# Mutating a minibinder against a PIN domain protein

The target is a PIN domain-containing protein from Actinomycetes, and the sequence used may be one domain of it.

Target sequence: MIVIDSGPLVAAVNLRDRYHEPCARLLRSHSGPLLVPTTVVTEVCRLIERRQRSKAEAAFLTSFRAGLALADVTAEDLDRMSELVEVYADLPLGAVDASVIALAERLGLVPADE

Starting minibinder, 91 residues: MSEFEKFLEKLSPEERTVAELIRRKGPGLYFLAFIIVTLGDEEDGESLAEAIAEAAKEGAGSDEEEAYEIAKKYLDKFIKKRLKKREKKKQ

Backbone model:
């Protein structure tokens, strides 16, 4: 089980111009559930909307019946995210990236930054 | 019901077994196939159907682990072919 950030998902949906072999390799090679935080869902949808690709957005949302699994972000995750964005303010670490880290920590998963 | 789900319902029992195996063991492969066919053209749907049919034929009689490795091989080829098609059109 791994927690997926927006990069691989956006790459997959943008097959025409931005499909990257490393992202495809990650998705093709992993055995087991692909866990997507609700924060990442919203971010991917916003990025698709900026390109005015309503069909692609609908397909992405439907993909939660076709291989993707949803994970809720909890209040405890938000507390941890608050710490992470302050600790890594110099990067900066965004809230969506922080939610991936916090959820991976809570679920006992390897951090997804590799 | 999505068009991809309707497509899957037209598969033979053996082909449907392969699709369900991919869904359980390689949800990333399943997601990519879903996205490619849903956002692609008729050729993408035909290519996926061919990949599933070949996987079902070669994997007949195999245990689940072997059948999945066979299915993964054919879906990897399908996805890579799609990438090469997109690169050529961008030229």
């Amino acid at each position: 089980m791994i927690v997926i950030d927006s990069g691989p998902l956006v790459a997959a949906v943008n097959l025409r111009d931005r499909y990257h072999e490393p992202c495809a390799r990650l998705l093709r090679s992993h055995s087991g559930p692909l866990l997507v935080p609700t924060t990442v869902v919203t971010e991917v949808c916003r990025l698709i909307e900026r390109r005015q690709r309503s069909k692609a957005e609908a397909a992405f949302l439907t993909s939660f019946r076709a291989g993707l699994a949803l994970a809720d972000v909890t209040a405890e995750d938000l507390d941890r995210m608050s710490e992470l964005v302050e600790v890594y303010a110099d990067l900066p670490l965004g809230a969506v990236d922080a939610s991936v880290i916090a959820l991976a920590e809570r679920l006992g998963l390897v951090p997804a930054d590799e | 019901m999505s068009e991809f789900e309707k497509f899957l319902e037209k598969l033979s029992p053996e082909e449907r077994t392969v699709a369900e195996l991919i869904r359980r063991k390689g949800p990333g492969l399943y997601f990519l196939a879903f996205i490619i066919v849903t956002l692609g053209d008729e050729e993408d749907g035909e290519s996926l159907a061919e990949a599933i049919a070949e996987a079902a034929k070669e994997g007949a009689g195999s245990d689940e682990e072997e059948a999945y490795e066979i299915a993964k091989k054919y879906l990897d080829k399908f996805i890579k072919k799609r990438l090469k098609k997109r690169e050529k059109k961008k030229q």

The site spans two stretches of target helices and loops, roughly L9 to L34 and R53 to L68. It combines nonpolar residues such as V13, L27, A59 and A66 with charged ones such as R16, E21 and R28. The starting binder meets it mainly through helices 3 and 5.

All structures and binding outcomes here are predictions, with no experimental measurements behind them. Each mutant is made from the best design so far, the incumbent, and compared with it.

## Helix 3 and its neighbor, helix 5

L29I moves the branch point of a helix 3 side chain that rests against target R28. The predicted effect on binding is strongly detrimental, and the starting design stays. No reliable pose emerges. Branching next to the backbone may fit poorly at this end of the helix, though there are no new contacts to check that against.

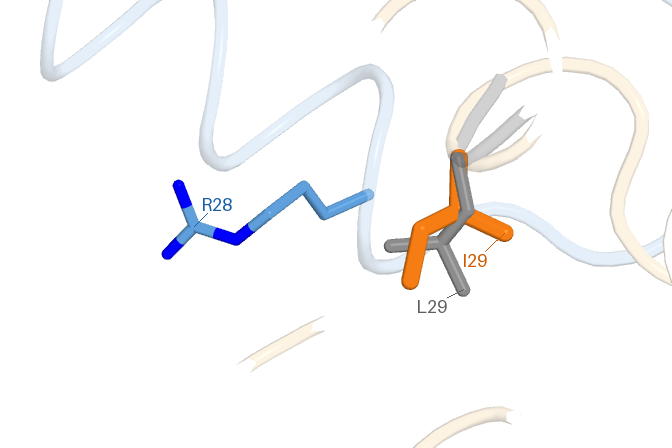
Binder L29I beside target R28, with the old side chain gray, the new one orange and target residues blue. These views use one predicted model apiece and draw its polar contacts as dashes; the text counts only contacts that most of the models share.

F34H replaces a helix 3 phenyl ring lying against target A59, T62, S63 and A66. If the binder takes on this mutation, its predicted engagement is enhanced, and the mutant becomes the incumbent. H34 still lies against target T62, S63 and A66, and it hydrogen-bonds to T62, S63 and the backbone of A59. Histidine probably suits this hydroxyl-bearing patch by offering polar atoms on a flat ring. Elsewhere, binder F4 reaches target A66 and binder L32 reaches target A24, while binder R23 loses its bond to the target R65 backbone.

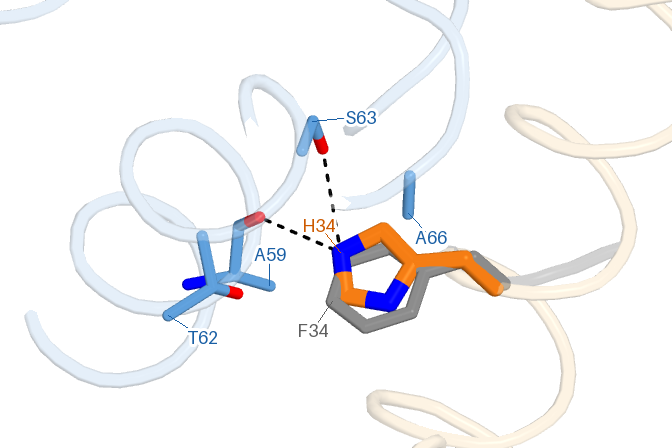
Binder F34H with target A59, T62, S63 and A66.

G28E/I79F/R82Y alters both helices. Binder G28 grazes target L27, R28 and L34, binder I79 leans on target R28, and binder R82 just reaches target L15. What the trio does, basically, is reduce predicted binding sharply, so it is dropped. The complex has no dependable pose. Glutamate may lack room where glycine sat, but its effect cannot be separated from the other two.

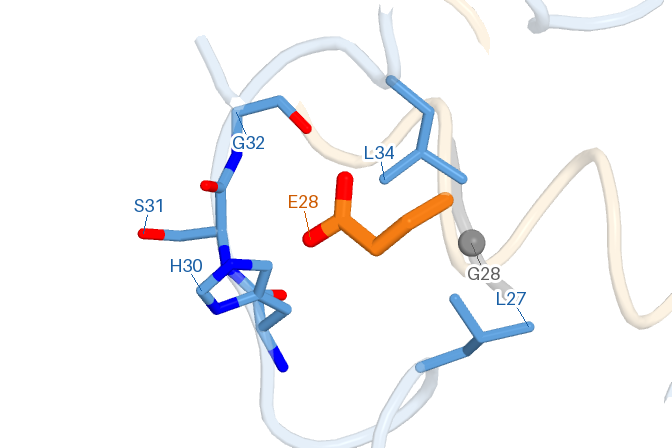
Binder G28E with target L27, H30, S31, G32 and L34.

L83Q puts an amide in place of a helix 5 leucine that contacts target E21. After this mutation, the binder shows a large loss in predicted affinity relative to the incumbent, and L83 stays. The mutant cannot be placed with confidence, and the leucine's modest contact does not explain so large a loss.

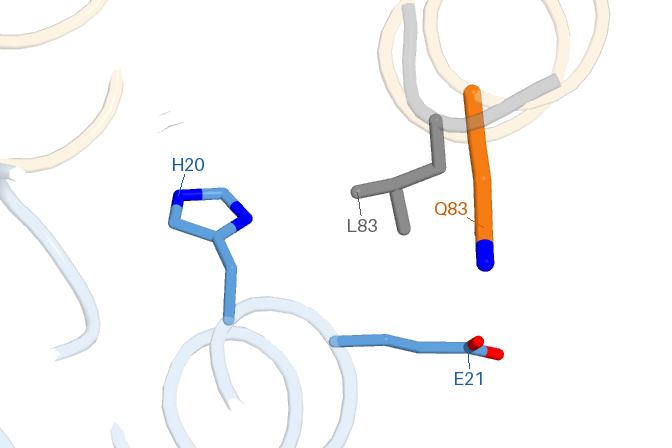
Binder L83Q, laid onto the incumbent's pose, with target H20 and E21.

In L32M/T38K/R86F, binder L32 starts out against target A24, L27 and R28, and binder T38 against target A59. Binder R86 touches target L15 and R16 and hydrogen-bonds to the L15 backbone. The computed effect on binding is detrimental, and the incumbent holds. M32 keeps target A24 and R28 but loses L27. Binder K38 and F86 keep their predecessors' neighbors, although phenylalanine cannot make the hydrogen bond. Thinner packing at position 32 is one possible cost, but no mutation is isolated.

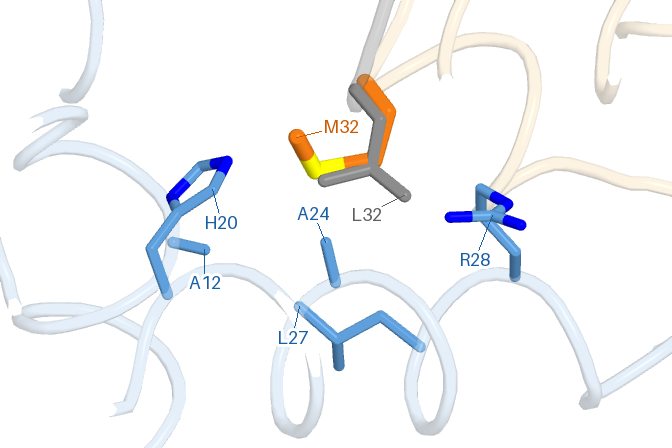
Binder L32M with target A12, H20, A24, L27 and R28.

## The charged flank of the site

R86Y/K90R changes that same binder arginine, bonded to the target L15 backbone, along with a tail lysine resting on target R16. With this pair, engagement is expected to be enhanced, and both mutations are carried forward. Y86 keeps only packing against target L15. R90 hydrogen-bonds to the backbone of target R16 and D17 and lies along R16, D17 and R18. Arginine's broad array of hydrogen-bond donors plausibly suits this loop, though the tyrosine may contribute too. Binder I35 meanwhile loses touch with target A59, and binder K89 comes near the like-charged target R16.

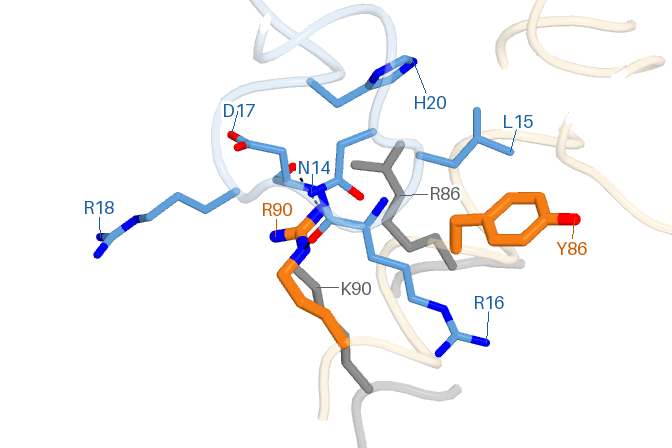
Binder R86Y/K90R with target N14, L15, R16, D17, R18 and H20.

K80E reverses the charge of a helix 5 lysine close to the positive target R28. What it does, basically, is leave predicted binding about as it was, so K80 remains. E80 forms salt bridges with target R25 and R28, but both it and binder E87 now sit near target E21. On a surface of mixed charge, the new repulsion may cancel the new attraction.

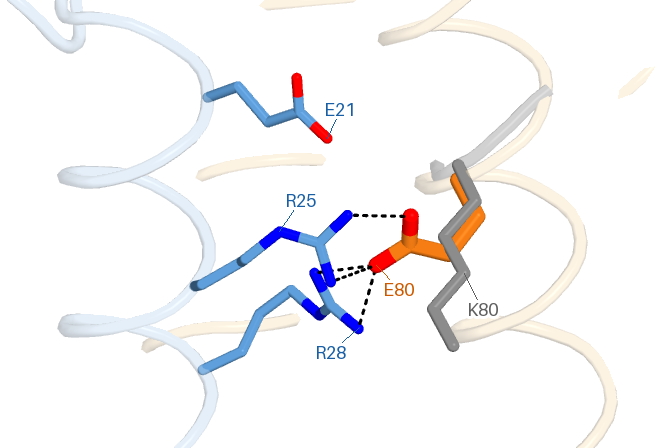
Binder K80E with target E21, R25 and R28.

G26N/T38N/L83D changes a binder loop glycine with no lasting contact, the threonine on target A59, and the leucine now against target H20 and E21. After these mutations, the binder shows a gain in predicted affinity and becomes the incumbent. N26 hydrogen-bonds to the target R28 backbone, N38 stays on target A59, and D83 touches target E21 despite their like charges. Binder H34 now bonds to the backbone of target S63 instead of its side chain, and binder I35 regains target A59. The new anchor at N26 is a plausible reason, but the credit belongs to the set.

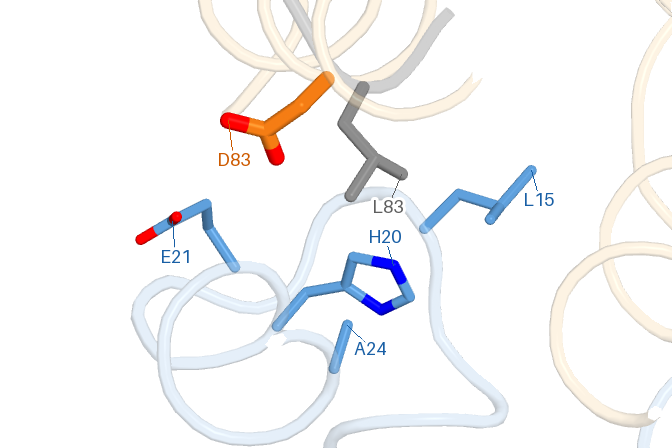
Binder L83D with target L15, H20, E21 and A24.

## Along helix 3 and back into helix 2

P27V replaces the proline at the start of helix 3, which sits against target G32 and G67. The modelled effect on binding is strongly detrimental, and the proline stays. The binder adopts a different pose, with V27 only brushing target P33, L34 and L35. Proline's constrained backbone may help set how the helix enters the site.

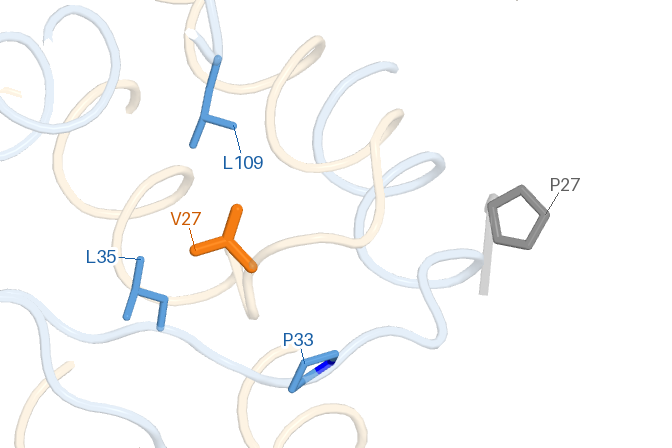
Binder P27V, with the two designs overlaid, beside target P33, L35 and L109.

P27M/K80D changes the same proline on target G32 and G67, plus a binder lysine now at the edge of contact with target R28. If the binder takes on both, its predicted engagement is severely impaired, so neither is kept. M27 touches target P33 and G67, and D80 makes a salt bridge with target R28, but the backbone-to-backbone hydrogen bond between binder F31 and target A66 disappears. Given P27V, losing the proline is the likelier cause.

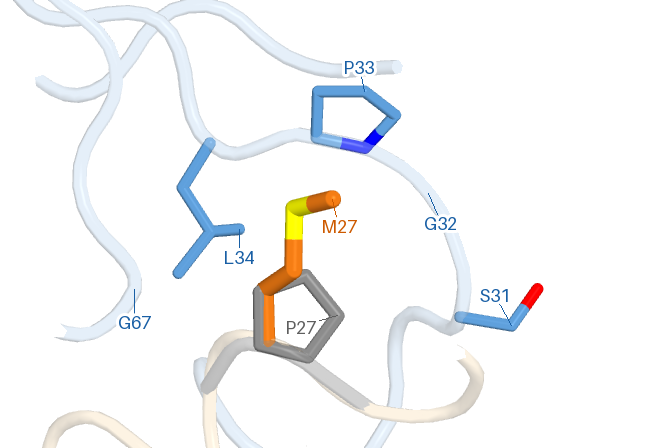
Binder P27M with target S31, G32, P33, L34 and G67.

I35Y puts an aromatic ring where a binder isoleucine meets target V13 and A59. Basically, it reduces computed binding by a wide margin, and I35 stays. Y35 keeps both neighbors and adds target F60. However, binder F31 trades target A12 for V13 and G67 and loses its backbone bond to A66. The larger ring probably unseats this neighbor one helical turn away.

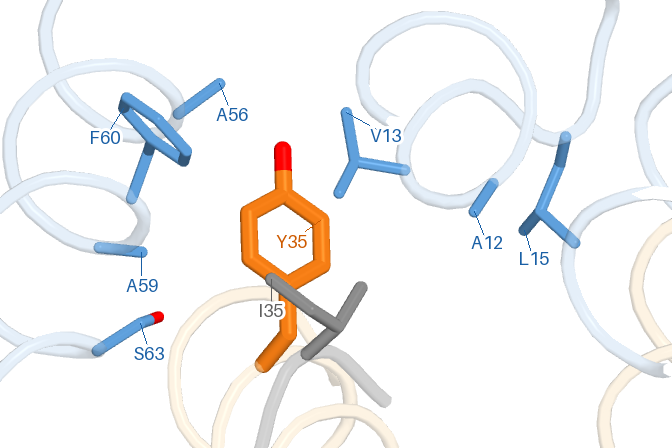
Binder I35Y with target A12, V13, L15, A56, A59, F60 and S63.

K25P/Y30N replaces a helix 2 lysine that skims target S31 and a helix 3 tyrosine lying on target A66. After the pair, the binder shows a large loss in expected affinity, and the incumbent is unchanged. No trustworthy pose results. Proline could distort the turn between the helices, or asparagine could cover A66 too poorly; this mutant cannot distinguish the two.

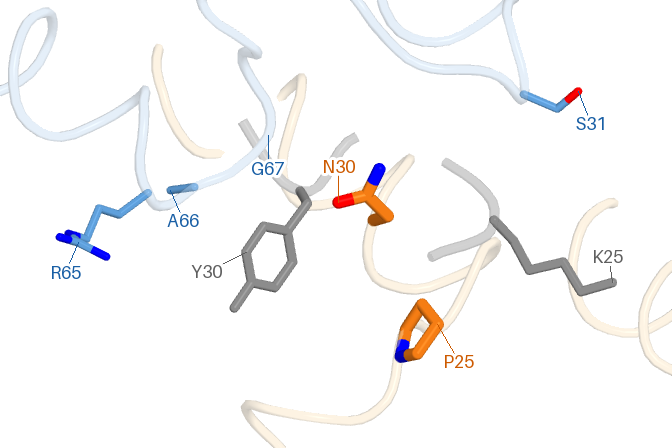
Binder K25P/Y30N, laid onto the incumbent's pose, with target S31, R65, A66 and G67.

L39F exchanges a helix 3 leucine nestled against target K55, A56 and A59. Its predicted effect on binding is strongly detrimental, and it is set aside. F39 retains those contacts and reaches target L15, but binder H34 loses its bond to the target S63 backbone and binder I35 leaves target A59. As with I35Y, added bulk seems to disturb the rest of the helix.

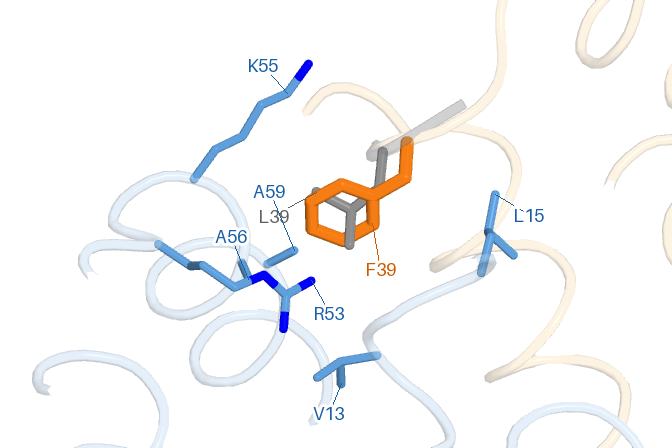
Binder L39F with target V13, L15, R53, K55, A56 and A59.

E15Q removes the charge from a helix 2 residue with no persistent target contact. With this mutation, engagement is predicted to be preserved, and the incumbent stays. Binder Q15 makes no lasting contact either, which probably explains the tie. Binder R90 gains a hydrogen bond to the target R16 backbone, without evident benefit.

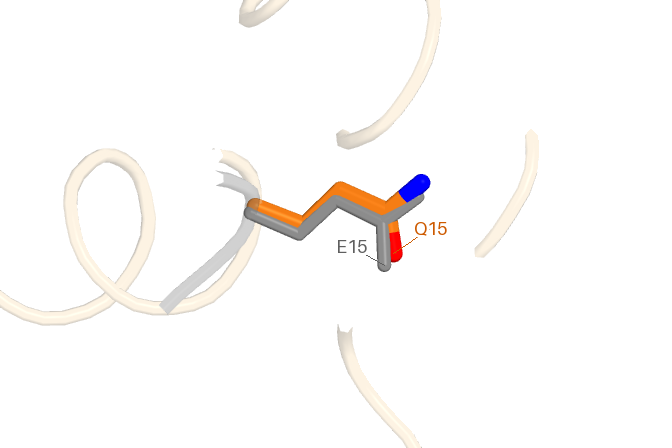
Binder E15Q, with no target residue close enough to draw.

R24L/F31M/L39W changes a binder arginine that grazes target S31, the leucine on target K55, A56 and A59, and binder F31. That phenylalanine sits among target L9, A12, L27, S63 and L68, its backbone bonded to A66. What the set does is cut predicted binding steeply, and it is discarded. There is no reliable pose to inspect. Losing the ring from its largely nonpolar pocket could be costly, but L39F suggests that tryptophan alone might be enough.

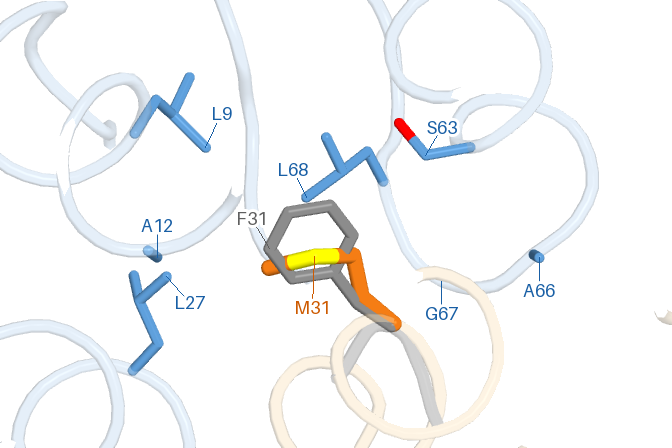
Binder F31M with target L9, A12, L27, S63, A66, G67 and L68.

## The edges of the interface

F7L/S62K/R90L alters two binder residues without sustained target contact and the tail arginine, which now lies on target R16 and bonds to the backbone of L15 and D17. After these mutations, the binder shows a loss in predicted affinity relative to the incumbent, which stands. L90 still touches target R16, but its side chain cannot hydrogen-bond. That is a plausible cost, although the other mutations may matter: binder F4 and N38 also lose their packing on the target.

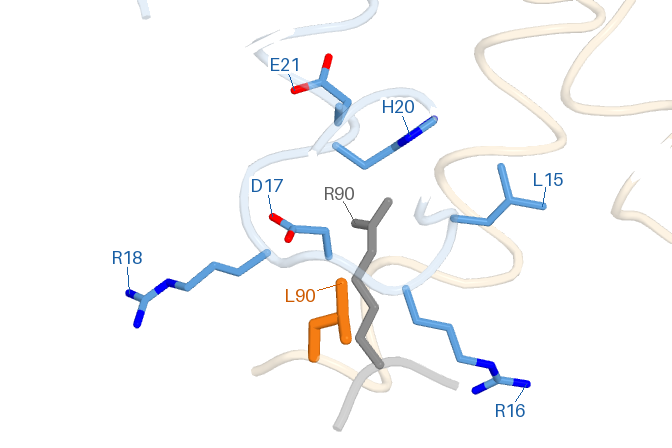
Binder R90L with target L15, R16, D17, R18, H20 and E21.

F4Y/N38H changes a helix 1 phenylalanine on target A66 and the helix 3 asparagine on target A59. The computed effect on binding is strongly detrimental, and neither is retained. H38 keeps target A59 and gains a backbone hydrogen bond to K55, while Y4 has no stable contact. Binder F31 again loses its backbone bond to target A66, suggesting that one or both mutations shift how helix 3 sits.

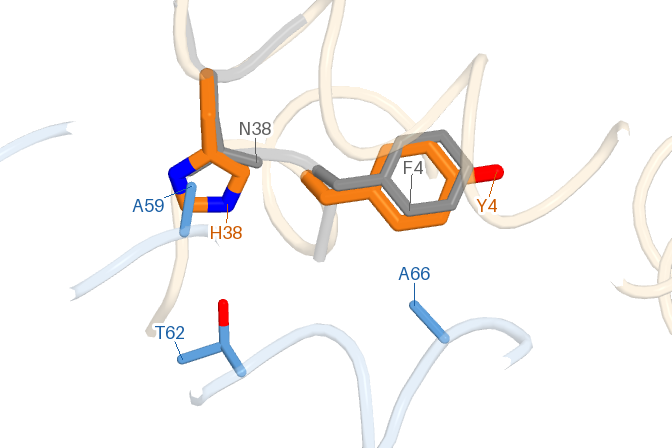
Binder F4Y/N38H with target A59, T62 and A66.

I79E/D83F/K89Y replaces helix 5 residues that touch target R28, E21 and R16, respectively. If the binder takes on all three, its predicted engagement is roughly preserved, and the incumbent remains. F83 spreads over target E21, A24 and R25, and Y89 meets target R16 without a like charge. However, E79 scarcely reaches target R28, binder L32 loses that residue, and binder R90 loses its bond to the target L15 backbone. Gains and losses appear to balance.

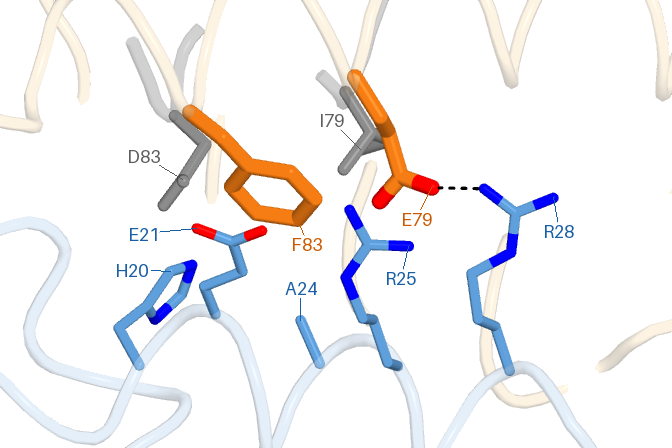
Binder I79E/D83F with target H20, E21, A24, R25 and R28.

## The whole interface

The best design carries G26N/F34H/T38N/L83D/R86Y/K90R. It is predicted to bind far better than the start, and its interface is modelled with confidence.

Final sequence: MSEFEKFLEKLSPEERTVAELIRRKNPGLYFLAHIIVNLGDEEDGESLAEAIAEAAKEGAGSDEEEAYEIAKKYLDKFIKKRDKKYEKKRQ

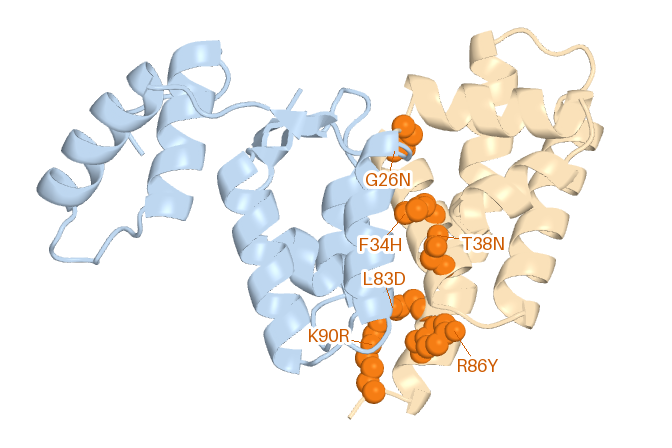
The final complex, with the target pale blue, the binder pale orange and side chains that differ from the start as orange spheres.

The predictions favor a closely fitted helix 3. Binder F31 occupies the target's nonpolar pocket, and every posed mutant that loses its backbone bond to target A66 fares far worse. Around it, the favored binder residues are proline at 27, leucine at 29, histidine at 34 facing target T62 and S63, and aliphatic side chains at 35 and 39.

At the edges, the predictions favor side chains that hydrogen-bond to the target backbone, as binder N26 and R90 do, though each arrives with other mutations. Binder position 83 accepts aspartate or phenylalanine in combinations, yet glutamine alone fares badly. The changes to avoid are replacing binder P27, isoleucine at 29, and aromatic bulk at 35 or 39. Extra salt bridges from position 80 to target R28 bring no predicted gain in either mutant that makes them.